Designing a minibinder for an exposed strand edge

The edge of a beta strand poses a double chemical problem: its backbone needs precisely aligned hydrogen-bond partners, while the greasy and polar side chains around it need a matching surface. The target here, a gamma-butyrobetaine hydroxylase-like N-terminal domain-containing protein from Nitrospirota, offers such an edge to a 90-residue minibinder. All structures and binding effects below come from computation rather than measurement.

Target sequence: MKPVPKEVMPHGGNSVRILWQDEHESIYTNVYLRESCQCAECIHEWTGEKLIPPGKISPDVRPISVTSVGNYAVSIHFSDGHQTGVYSFDLLRKICPCSLCQAA

Starting design: QNYIRIYWPVASEADMKRIWREHGGMTTFTLVQRYPDGYRIWIATNGDRVLGALVDRSDGDEPASVIAVYDFDSEAEARAVLEEWAEELQ

Predicted structure:
Amino acid sequence: MKPVPKEVMPHGGNSVRILWQDEHESIYTNVYLRESCQCAECIHEWTGEKLIPPGKISPDVRPISVTSVGNYAVSIHFSDGHQTGVYSFDLLRKICPCSLCQAA
Amino acid sequence: QNYIRIYWPVASEADMKRIWREHGGMTTFTLVQRYPDGYRIWIATNGDRVLGALVDRSDGDEPASVIAVYDFDSEAEARAVLEEWAEELQ
Repeated sequence: MKPVPKEVMPHGGNSVRILWQDEHESIYTNVYLRESCQCAECIHEWTGEKLIPPGKISPDVRPISVTSVGNYAVSIHFSDGHQTGVYSFDLLRKICPCSLCQAA
Repeated sequence: QNYIRIYWPVASEADMKRIWREHGGMTTFTLVQRYPDGYRIWIATNGDRVLGALVDRSDGDEPASVIAVYDFDSEAEARAVLEEWAEELQ
């Protein structure tokens, strides 16, 4: 039942595409991924508040590397120097912006 | 095994190795296979982790595909998986 990616790749110059084992396809803009980071620099540990305003993140931000982390996540380093982004597969599927995923 | 294909462009093999050293902590890099079409297989390790890449058409004008899989069990497994993927691209 756990979502598992098959492929991760850049898409359209400003996005990341994930093809999932169940053949679902997710396309996330680079800014959307950067804004979705859940690390301690981005989310207040105690309140859950976002610590970086969305308008502060450059519209030109992009991943410069993507590496798997165990069997459960990918690590993404961004061009703005942010290096602590670990995105679980559960998180990535949950935040998929497509209409089917958002209707759930 | 749930090996994810991560197709992330690099400007060159040298750039890929630099990224793996600086961000991944890799210390040893081995070119383990060359194909006539320009595809190459690189494997990197730091004694604890094994990363592998299938680099396509790196000799051309386009950045190559890089397949980085965190947690290969061994260099031999990395080779076997990456060779299989290379055959799929032929």

At the start, R5 and Y7 of the binder's first strand pair with the target's backbone at K6 and V8. Binder I4, I6, W8 and P9 rest on largely nonpolar target residues. H23, in the binder's first helix, meets target H77 and Q83, and its loop residue Y70 meets target S68. Each trial makes substitutions in the running best, initially this design, and is compared with it.

How is recognition of the target affected by I to N at position 6, P to I at position 9 and A to S at position 68?

Result: Predicted recognition suffers. Binder I6 lies against target V8, V66, T67 and S68, binder P9 meets target P10, and binder A68 has no lasting contact. The variant cannot be placed reliably. A polar amide among valines is a plausible cause, though the substitutions are not separated.

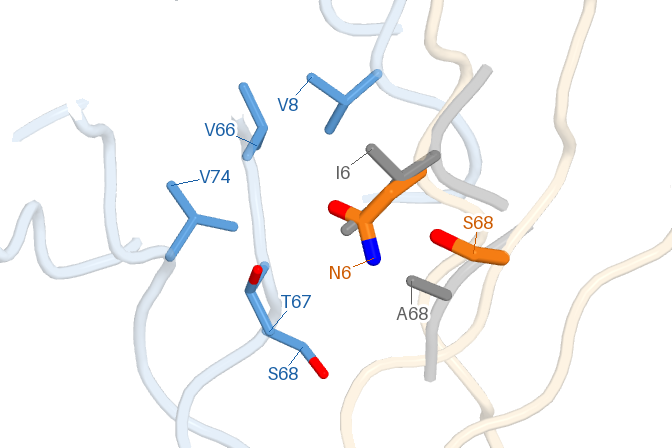
I to N at position 6 and A to S at position 68, overlaid on the earlier pose, with old side chains gray, new ones orange and target V8, V66, T67 and S68 blue. These views use one predicted model apiece and draw its polar contacts as dashes; some don't hold up in repeat predictions, and the text doesn't count them.

Do I to F at position 6, Y to R at position 7 and Y to D at position 70 make the binder bind better?

Result: No, predicted binding stays about the same, and the starting design is retained. F6 keeps the isoleucine's contacts and also reaches target V74. R7 keeps the backbone pairing but leaves target E7, while D70 trades packing against target S68 for a hydrogen bond to T67. Gains and losses may be cancelling.

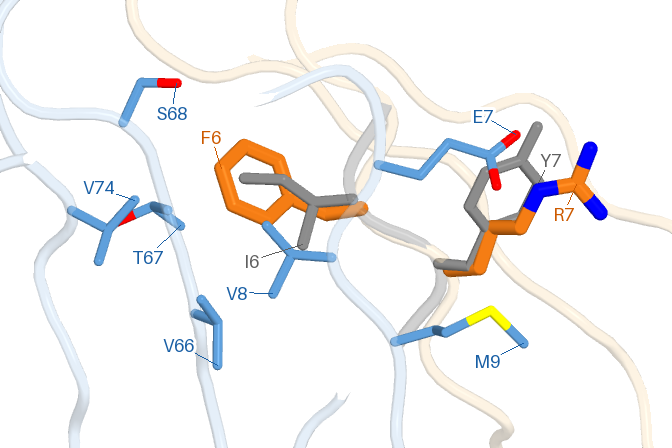
I to F at position 6 and Y to R at position 7, with target E7, V8, V66 and V74.

Would I to V at position 6 disrupt binding?

Result: No, modelled binding looks undisturbed. Of the isoleucine's target partners, the shorter valine keeps only V66. A nonpolar side chain that favors strands seems adequate here even with less reach, but there is no gain to carry forward.

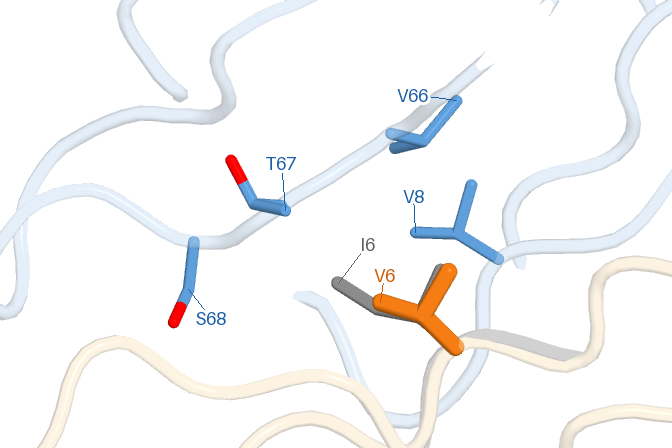
I to V at position 6, with target V8, V66, T67 and S68.

Do I to R at position 6, W to F at position 8 and D to A at position 71 bring stronger binding than that of the running best?

Result: No, predicted binding weakens. Binder I6 and W8 both sit against target valines, and D71 only grazes target G70. No dependable arrangement emerges for the variant. Burying arginine's charge among valines is likely to be costly, but this trial cannot assign the blame.

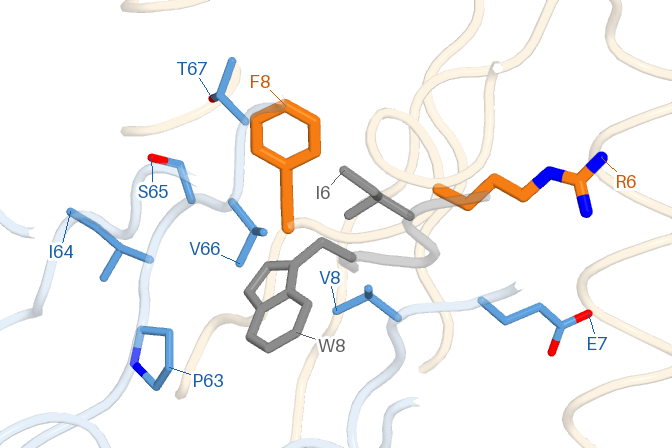
W to F at position 8 and I to R at position 6, with target V8, P63, V66 and T67.

Does W to F at position 8, on its own, improve or worsen binding?

Result: Neither; the prediction is neutral, and W8 stays. The tryptophan covers target M9, P10, V16, P63 and V66 and hydrogen-bonds to the P63 backbone. Phenylalanine loses that bond but covers the same patch, plus target V8. Ring packing therefore seems to matter more than the bond, and this substitution alone does not explain the previous loss.

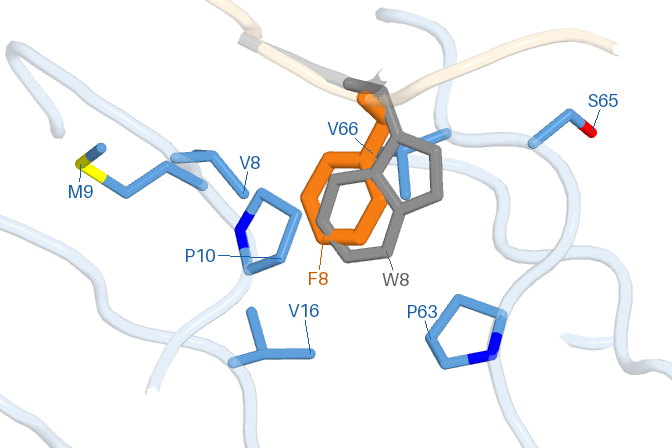
W to F at position 8, with target M9, P10, V16, P63 and V66.

What does R to K at position 5 do to recognition of the target?

Result: Computed recognition looks essentially the same, so R5 remains. Both residues bond to target K6 and V8 through the backbone, and both carry a positive charge, so little changes chemically.

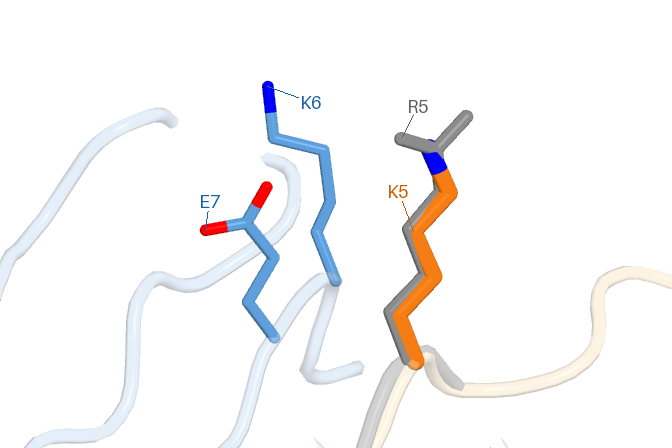
R to K at position 5, with target K6 and E7.

Does R to D at position 5 make the binder bind better?

Result: No, it is predicted to bind worse. The arginine's backbone pairing with target K6 and V8 gives way to an uncertain placement. Since lysine is tolerated, the trouble may be aspartate's negative charge near target E7, or its poor fit to strand geometry.

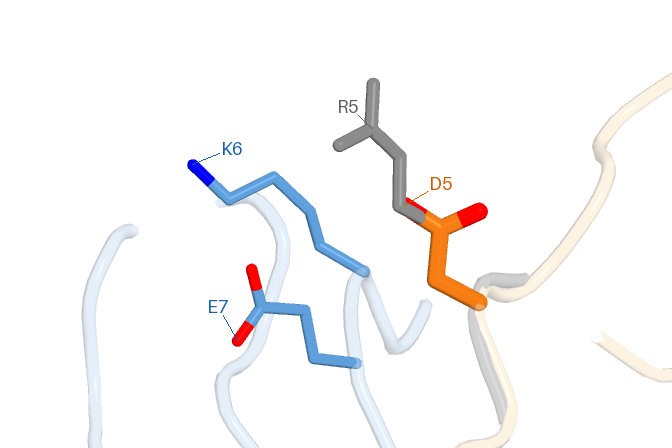
R to D at position 5, with target K6 and E7.

Would I to F at position 6, Y to L at position 35 and Y to R at position 39 disrupt binding?

Result: No, they greatly enhance predicted binding, and this becomes the running best. F6 again extends to target V74. Binder H23 gains a hydrogen bond to target S65, while W8 gains contact with target V8 and loses its bond to P63. Positions 35 and 39 have no persistent target contact before or after. The larger ring may fill the valine patch better, but it brought no net gain with different companions, so effects within the binder's fold may also contribute.

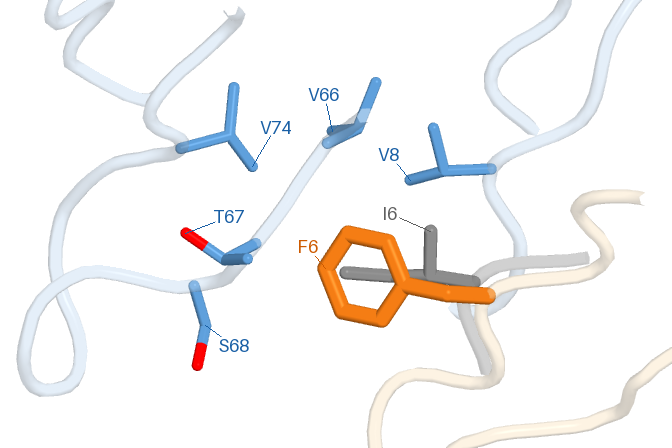
I to F at position 6, with target V8, V66, T67, S68 and V74.

Do I to M at position 4, Y to E at position 7 and I to V at position 19 bring stronger binding than that of the running best?

Result: No, modelled binding weakens sharply, and no trustworthy complex forms. In the running best, I4 rests on target P5 and F89, Y7 lies over target E7 and M9, and I19 skims target S65. Repulsion between the new glutamate and target E7 is one possible cause, untested alone.

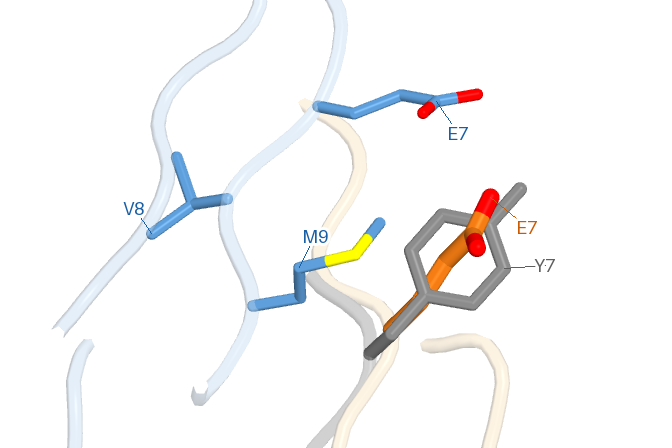
Y to E at position 7, overlaid on the earlier pose, with target E7, V8 and M9.

Does G to K at position 24 improve or worsen binding?

Result: It improves predicted binding and joins the running best. The glycine hardly reaches target T67, whereas lysine lies against it and hydrogen-bonds to both T67 and the S68 backbone. These additions apparently outweigh the lost contacts of binder F6 with target V74 and binder H23 with target S65. Lysine also generally suits a helix better than glycine does.

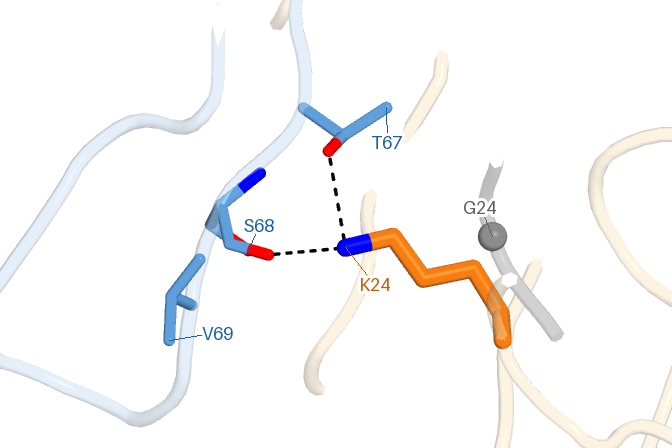
G to K at position 24, with target T67, S68 and V69.

How does recognition respond to Y to R at position 7, A to K at position 64 and Y to D at position 70?

Result: Predicted recognition suffers greatly. Yet R7 adds a salt bridge to target E7, D70 adds hydrogen bonds to target T67 and S68, and binder position 64 stays out of steady contact. The contacts do not explain the loss. Perhaps the new polar bonds fail to repay the cost of stripping water from charged groups.

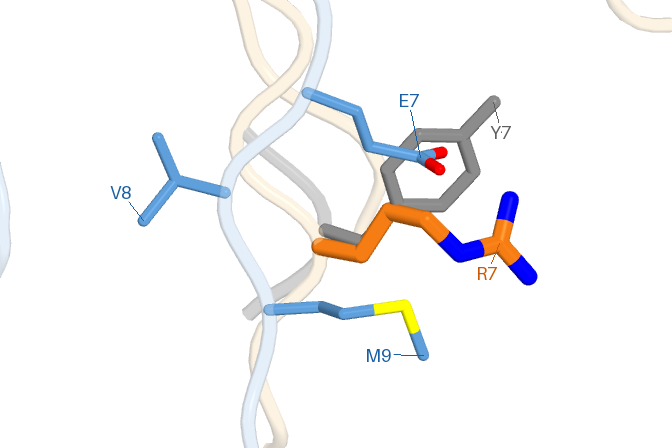
Y to R at position 7, with target E7, V8 and M9.

Does I to Y at position 19 make the binder bind better?

Result: No, computed binding stays about the same, and I19 is kept. Where isoleucine only brushes target S65, tyrosine touches and hydrogen-bonds to both S65 and H77. Such bonds may simply replace those that the same groups make with water.

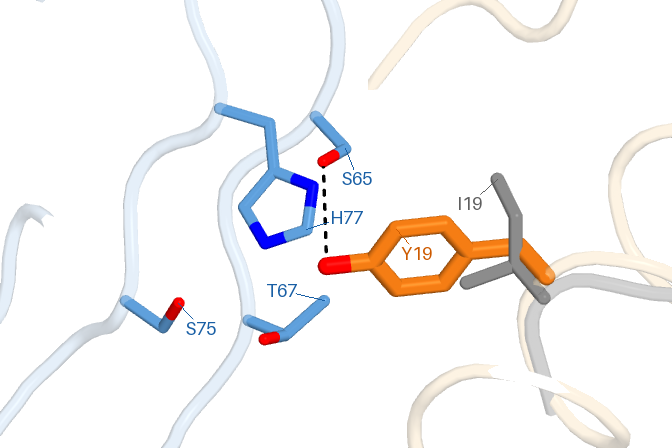
I to Y at position 19, with target S65, T67, S75 and H77.

Would Q to E at position 33, G to F at position 52 and Y to D at position 70 disrupt binding?

Result: Yes, predicted binding is severely disrupted. D70 exchanges the tyrosine's packing against target T67 for hydrogen bonds to S68, and binder K24 loses its bond to T67. Positions 33 and 52 make no lasting target contact either way. The weaker hold on T67 may matter, as may strain from putting a bulky ring in place of glycine.

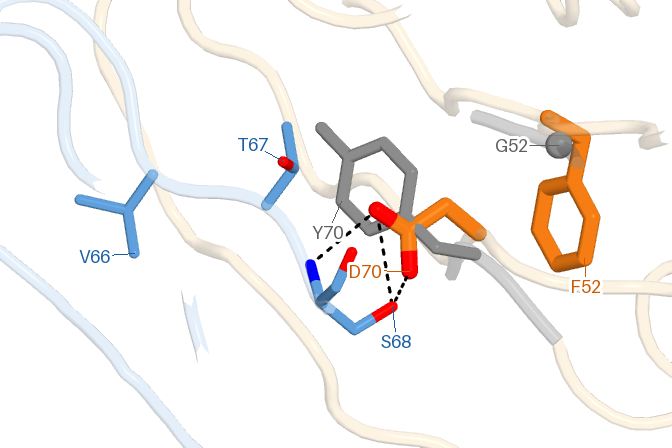
Y to D at position 70 and G to F at position 52, with target V66, T67 and S68.

Does I to S at position 19 bring stronger binding than that of the running best?

Result: No, binding is expected to weaken greatly. Only a glancing touch on target S65 disappears, too little to account for the drop. Since tyrosine is tolerated here, a bulky side chain may be needed to support the binder's own helix.

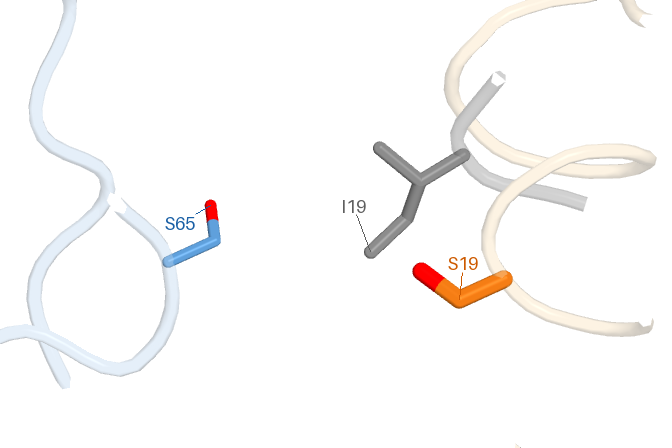
I to S at position 19, with target S65.

Does K to Y at position 24 improve or worsen binding?

Result: It worsens modelled binding. Tyrosine preserves the packing and hydrogen bond at target T67 and reaches H77, but drops lysine's bond to the S68 backbone. Binder R49 picks up a bond to that backbone without rescuing the design. A flexible chain ending in an amine seems to suit this spot better than a rigid ring.

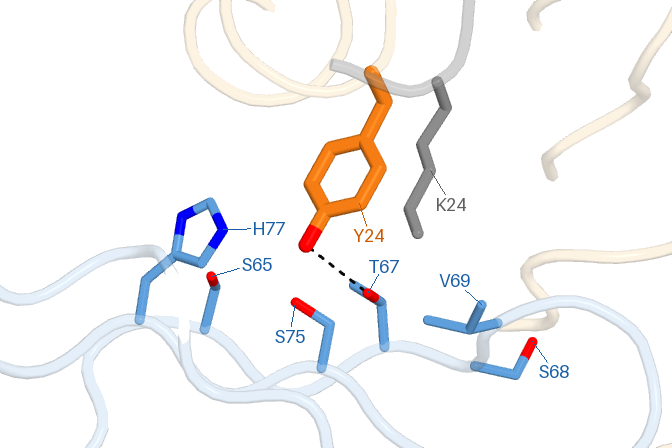
K to Y at position 24, with target T67, S68 and H77.

What is the effect of K to P at position 24 on recognition?

Result: Predicted recognition suffers. Proline still touches target T67 but cannot donate lysine's hydrogen bonds, and it may distort the helix. Glycine, tyrosine and proline all lack the bond from this position to the target's S68 backbone, which suggests that it contributes to lysine's advantage.

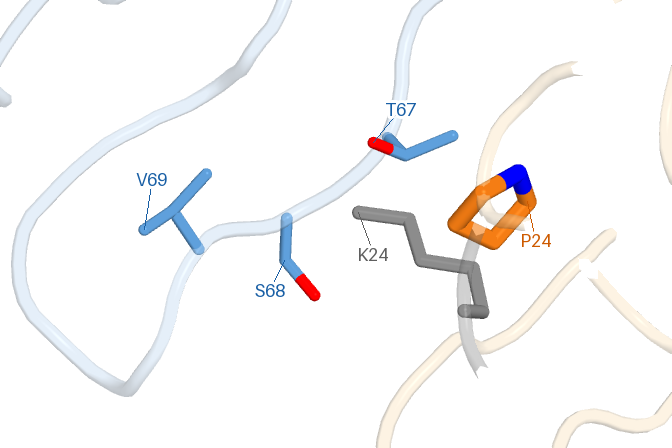
K to P at position 24, with target T67, S68 and V69.

Do N to V at position 2, W to V at position 8 and I to N at position 19 make the binder bind better?

Result: No, it is computed to bind worse. Binder V2 settles against target Q21, which asparagine only grazes, but valine at position 8 loses the tryptophan's whole patch, and N19 has no stable target contact. The vacated patch is a reasonable suspect, although the serine trial makes position 19 one too.

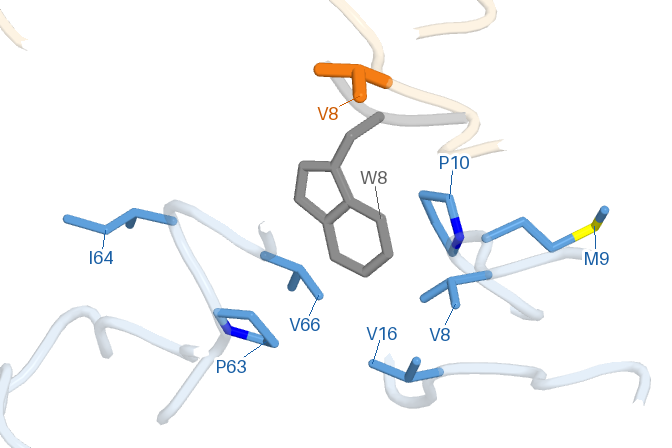
W to V at position 8, with target M9, P10, V16, P63 and V66.

Would Y to R at position 7, D to E at position 15 and Y to N at position 70 disrupt binding?

Result: Yes, predicted binding is heavily disrupted. R7 forms a salt bridge with target E7 but leaves M9, and N70 gives up target T67 for a faint touch on S68. Binder position 15 stays out of steady contact. Losing the two rings probably costs useful packing, though neither substitution is tested alone.

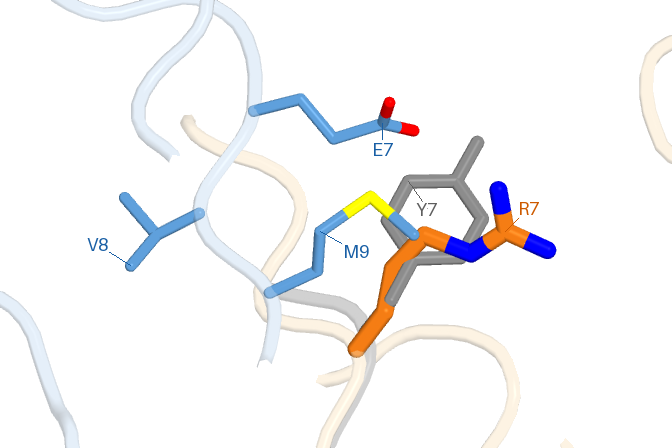
Y to R at position 7, with target E7, V8 and M9.

The overall best design carries I to F at position 6, G to K at position 24, Y to L at position 35 and Y to R at position 39. It is predicted to bind far better than the start, with a confidently modelled interface.

Final design: QNYIRFYWPVASEADMKRIWREHKGMTTFTLVQRLPDGRRIWIATNGDRVLGALVDRSDGDEPASVIAVYDFDSEAEARAVLEEWAEELQ

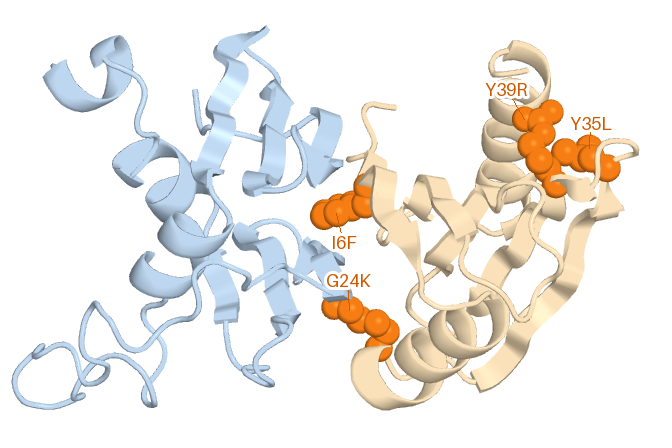
The final complex, with the target pale blue, the binder pale orange and side chains that differ from the start as orange spheres.

The predictions favor a binder strand that pairs with target K6 and V8 through positions 5 and 7, flanked by nonpolar packing from I4 and P9. Position 5 accepts arginine or lysine. Position 6 suits a hydrophobic side chain, phenylalanine in the best design, and position 8 an aromatic ring, either tryptophan or phenylalanine. On the binder's helix, the predictions favor bulk at position 19 and lysine at position 24 to reach target T67 and S68, with H23 resting on target H77.

The clearest things to avoid are aspartate at binder position 5, serine at 19, and glycine, tyrosine or proline at 24. With less certainty, because the evidence comes from combined substitutions, the predictions also favor keeping polar groups out of position 6, avoiding a small side chain at 8, and retaining tyrosine at 7 and 70, even where a replacement offers a new salt bridge or hydrogen bond.